Side-chain choices for a nanobody against a Bacillus VOC domain protein

A surface that mixes charged and nonpolar side chains poses a chemical problem: a binder must cover the greasy spots without stranding charges away from water. This site on a Bacillus VOC domain-containing protein is such a surface, rich in glutamate and spread over helix, strands and loops. All structures and effects on binding described here are computational predictions, not experimental measurements.

Target: MNTLRAGIHHIEFWVANLEESISFYNKLFSIIGWRKLNEIAYSTGESEIYFKEVDEEIVRTLGPRHICYQAIHREVVEEVADFLSSTKVKVIRGPIEMNHYSEGYYTIDFYDPNGFIVEVAYTPNAEM

Starting nanobody: EVQLLESGGGEVQPGGSLRLSCAASGFTVSNAIMSWYRQAPGKQREWVSTILRSGSTDYAESVKGRFTISRDNAKNTLYLQMSSLRAEDTAVYYCAKYNVGSPTPWDGLYSWGQGTLVTVKP

Numbering runs sequentially along each chain. Each candidate mutates the reference, the best nanobody so far, and replaces it only by scoring above it.

Q: What does P103I in CDR3 do?

A: It scores about level with the reference. Pro103 rests against the target's Trp14 and Val54, while isoleucine keeps Trp14 and trades Val54 for Ile58, apparently an even exchange of nonpolar contacts. Proline stays.

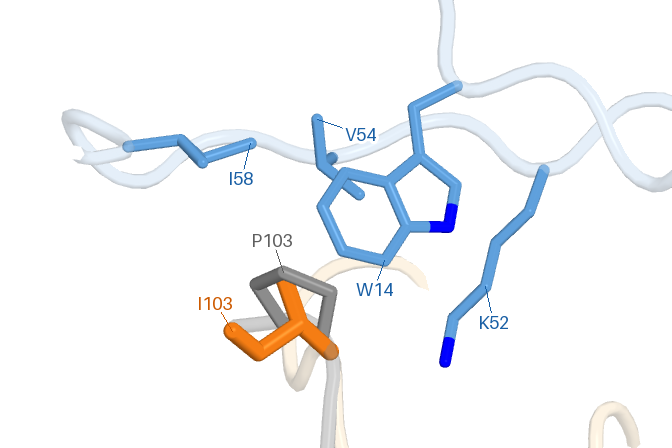
P103I, with the old side chain gray, the new one orange, and target Trp14, Lys52, Val54 and Ile58 blue. Each close-up shows one of several predicted models, with close polar atoms joined by dashes; a bond that most other predictions lack is treated as absent in the text.

Q: How does Y98K in CDR3 fare?

A: It is a predicted loss. Tyr98 lies against target Leu18 and Ile40 and hydrogen bonds to the backbone of Phe51 and Glu53. The lysine candidate cannot be placed reliably, but a flexible, charged chain probably substitutes poorly for the ring and its hydroxyl.

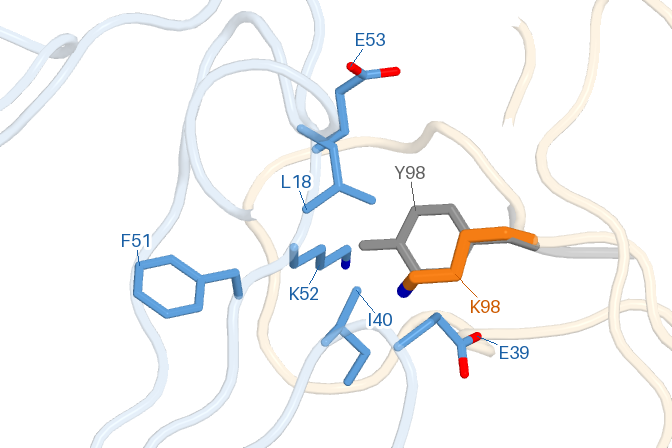
Y98K with target Leu18, Ile40, Phe51 and Glu53.

Q: What follows from S35R in CDR1?

A: The calculation strongly disfavors it. Ser35 hydrogen bonds to target Glu39, and no dependable arrangement emerges with arginine. Its charge complements glutamate, but it may be too large for serine's space.

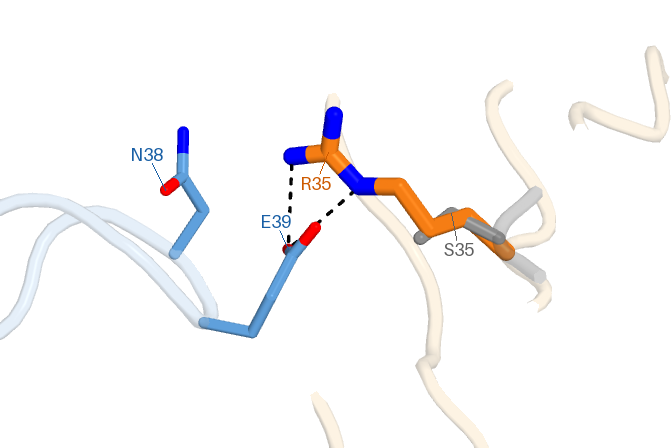
S35R beside target Asn38 and Glu39.

Q: How does N99Y in CDR3 compare?

A: The prediction is essentially unchanged, so asparagine stays. Its backbone hydrogen bond to target Lys52 gives way to tyrosine packing on that residue, while binder Ser102 and Thr104 gain backbone bonds to it. These changes seem to balance.

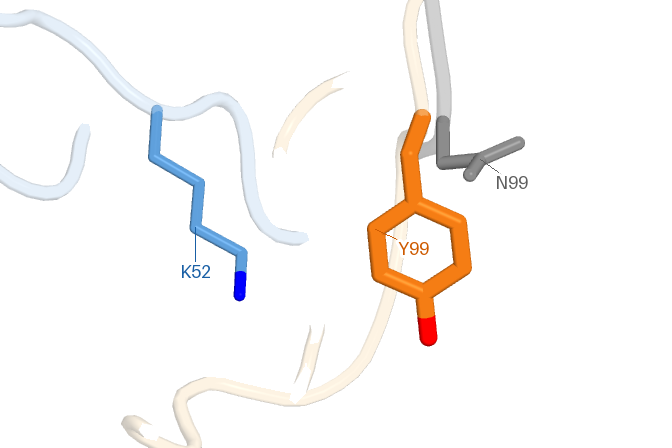
N99Y beside target Lys52.

Q: What is the effect of L52F in CDR2?

A: It scores above the reference and is carried forward. Both side chains lean on Glu19 and Ile22 in the target's helix, which the larger ring may cover more fully. Elsewhere, binder Tyr37 gains packing on target Glu39, and Trp47 on Lys36 and Glu39, while binder Ser35, Trp47 and Thr50 lose hydrogen bonds to Glu39.

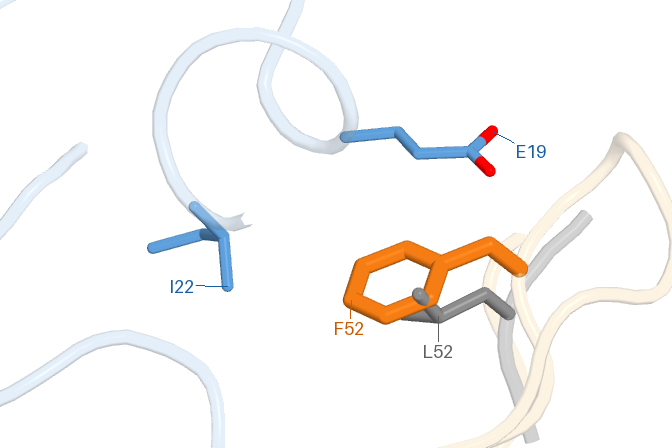
L52F with target Glu19 and Ile22.

Q: Where does I33N in CDR1 rank?

A: It roughly ties with the reference and is not kept. Ile33 sits against target Leu18, whereas asparagine only grazes Leu18, Glu39 and Glu53. Binder Ser35 regains its bond to target Glu39, but binder Tyr37 loses its bonding and packing there, and Tyr110 its packing. The contacts do not explain the tie.

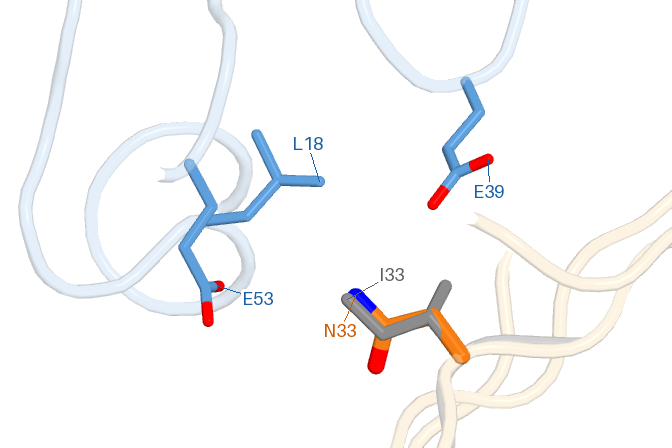
I33N with target Leu18, Glu39 and Glu53.

Q: What does P103K in CDR3 do?

A: It brings a predicted gain and joins the reference. Pro103, by now resting on target Glu56, becomes a lysine with no lasting target contact. Neighboring Ser102, however, gains packing on target Trp14 and Val54 and a hydrogen bond to Glu56. Loop freedom or attraction to the acidic surface may contribute, though removing proline was not enough in the earlier isoleucine candidate.

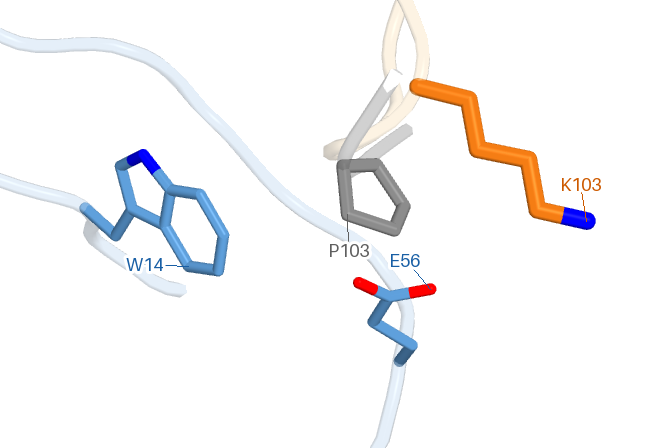
P103K with target Trp14 and Glu56.

Q: How does Y98R in CDR3 fare?

A: It scores far below the reference. There Tyr98 touches target Leu18 and bonds to the Glu53 backbone, while the arginine candidate has no trustworthy placement. As with lysine, a positive charge seems ill suited to this partly nonpolar spot.

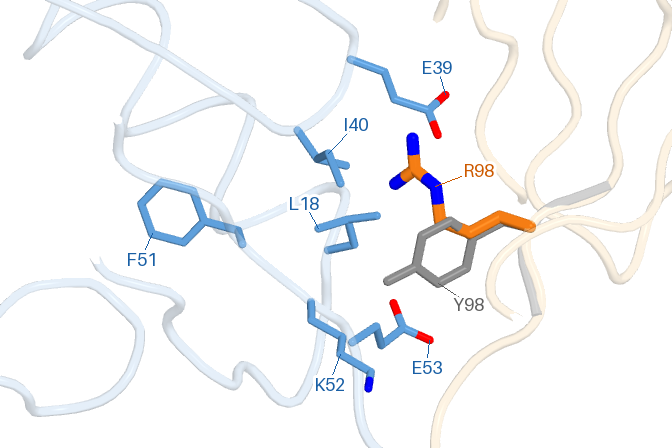
Y98R laid onto the earlier design's pose, with target Leu18, Ile40, Phe51 and Glu53.

Q: What comes of D58Y in CDR2?

A: By the model, this candidate is less likely to bind. Asp58 hydrogen bonds to target Asn26 and forms a salt bridge with Lys36, whereas neutral tyrosine merely brushes Ser23 and Asn26. Binder Ser102 also loses its new contacts. Phe52 packing on target Leu18 and Lys103 pairing with target Glu56 apparently cannot compensate.

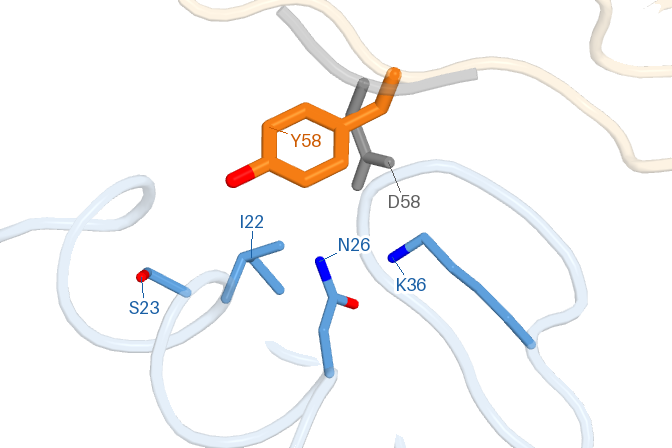
D58Y with target Ile22, Ser23, Asn26 and Lys36.

Q: How does T104D in CDR3 compare?

A: It is disfavored by the calculation. Thr104 makes a backbone hydrogen bond to target Lys52, which aspartate hardly reaches despite its opposite charge. Binder Ser102 again loses its hold on target Trp14, Val54 and Glu56, suggesting a disturbed loop.

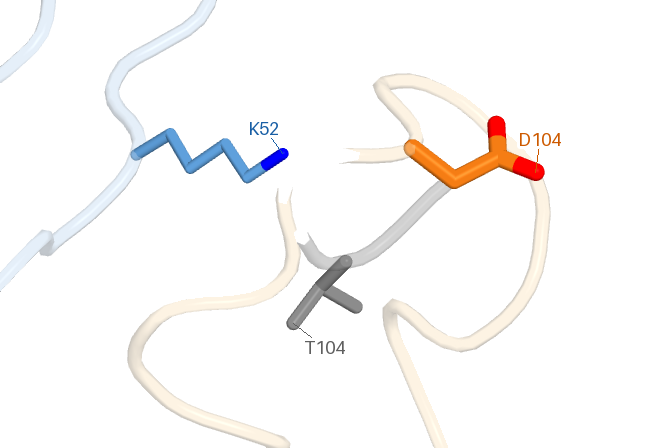
T104D beside target Lys52.

Q: What is the effect of T50Y in CDR2?

A: The result is a predicted loss. In this reference Thr50 both packs against and hydrogen bonds to target Glu39. Tyrosine keeps the packing and reaches Lys36, but bonds to Asn26 instead. Its bulk may displace binder neighbors: Trp47 loses packing on Glu39, and Ser56 and Asp58 lose bonds to target Glu19 and Asn26, respectively.

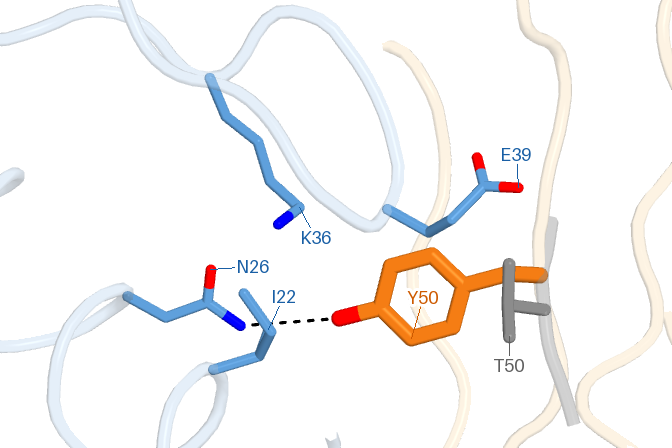
T50Y with target Ile22, Asn26, Lys36 and Glu39.

Q: Where does R53S in CDR2 rank?

A: It scores below the reference. Arg53 forms a salt bridge with target Glu53, while short, uncharged serine finds no stable partner. Binder Lys103 gains a bridge to target Glu56, but Ser102 loses its contacts with Trp14, Val54 and Glu56, so the cost may extend beyond the missing charge pair.

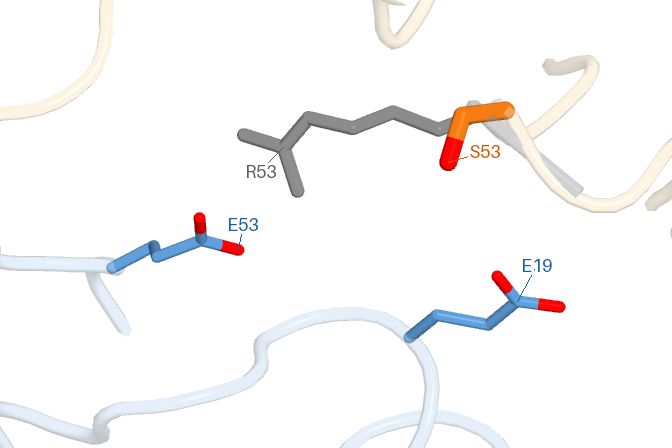
R53S with target Glu19 and Glu53.

Q: What follows from F52N in CDR2?

A: The calculation disfavors it. Phe52 covers target Glu19 and Ile22, but asparagine reaches only Glu19, and binder Tyr110 stops packing on target Glu39. With leucine also below phenylalanine, a large nonpolar face seems to suit this helix best.

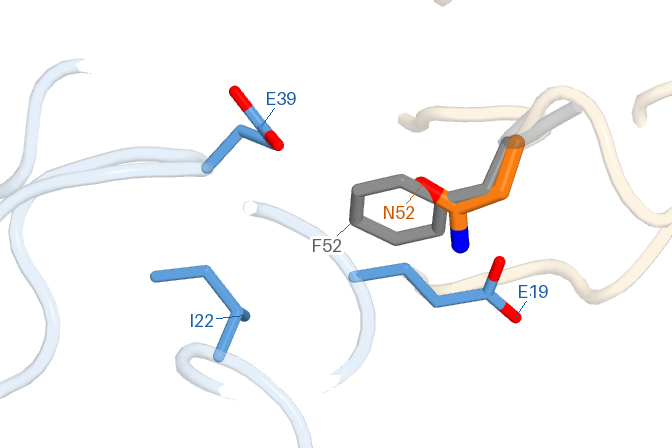
F52N with target Glu19, Ile22 and Glu39.

Q: What comes of Y98E in CDR3?

A: It is a large predicted loss. Tyrosine's contacts with target Leu18 and the Glu53 backbone give way to an uncertain placement. Since both signs of charge fare poorly here, the position probably needs something like tyrosine's neutral ring.

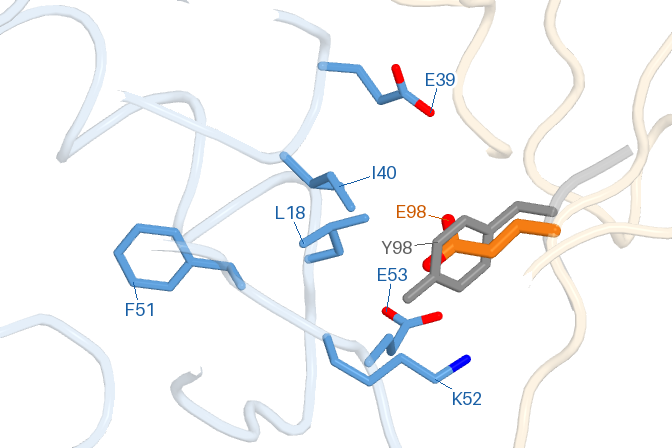
Y98E with target Leu18, Ile40, Phe51 and Glu53.

Q: How does Y110R in CDR3 fare?

A: The calculation favors it, and it is kept. Tyr110 packs against and hydrogen bonds to target Glu39, whereas arginine forms a salt bridge, plausibly a better match for the carboxylate. Binder Tyr98 also regains packing on target Ile40.

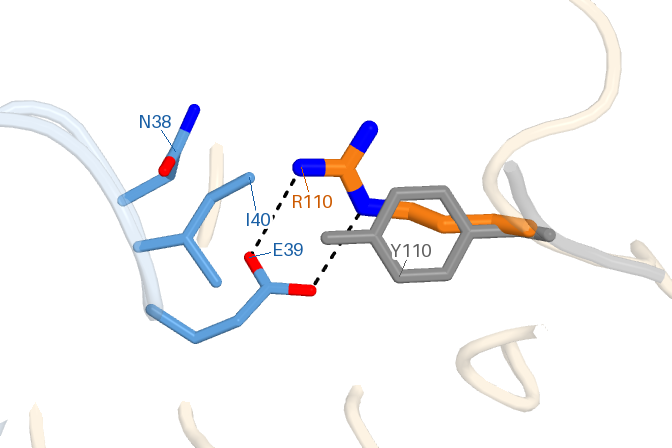
Y110R with target Asn38, Glu39 and Ile40.

The best design in the series carries L52F, P103K and Y110R. It scores far above the start, with moderate confidence in its predicted interface.

Its sequence: EVQLLESGGGEVQPGGSLRLSCAASGFTVSNAIMSWYRQAPGKQREWVSTIFRSGSTDYAESVKGRFTISRDNAKNTLYLQMSSLRAEDTAVYYCAKYNVGSKTPWDGLRSWGQGTLVTVKP

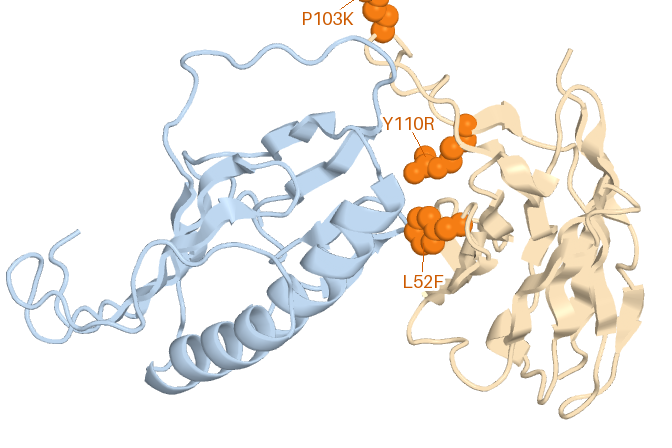
The whole final complex, with the target pale blue, the binder pale orange and the side chains that differ from the start as orange spheres.

Against this target, the predictions favor aromatic rings on the nonpolar spots: binder Tyr98 on target Leu18 and Ile40, and binder Phe52 on target Ile22. Around them they favor matched charges, with binder Arg110, Arg53 and Asp58 facing target Glu39, Glu53 and Lys36, respectively. In CDR3 they favor Lys103 and Thr104, which accompany Ser102 lying against target Trp14 and Val54.

By the same predictions, the binder should avoid a charge at 98, bulky replacements at 35 and 50, a small polar residue at 52, aspartate at 104, and loss of the salt bridges at 53 and 58. Even on this acidic surface, added positive charge appears to help only where it fits.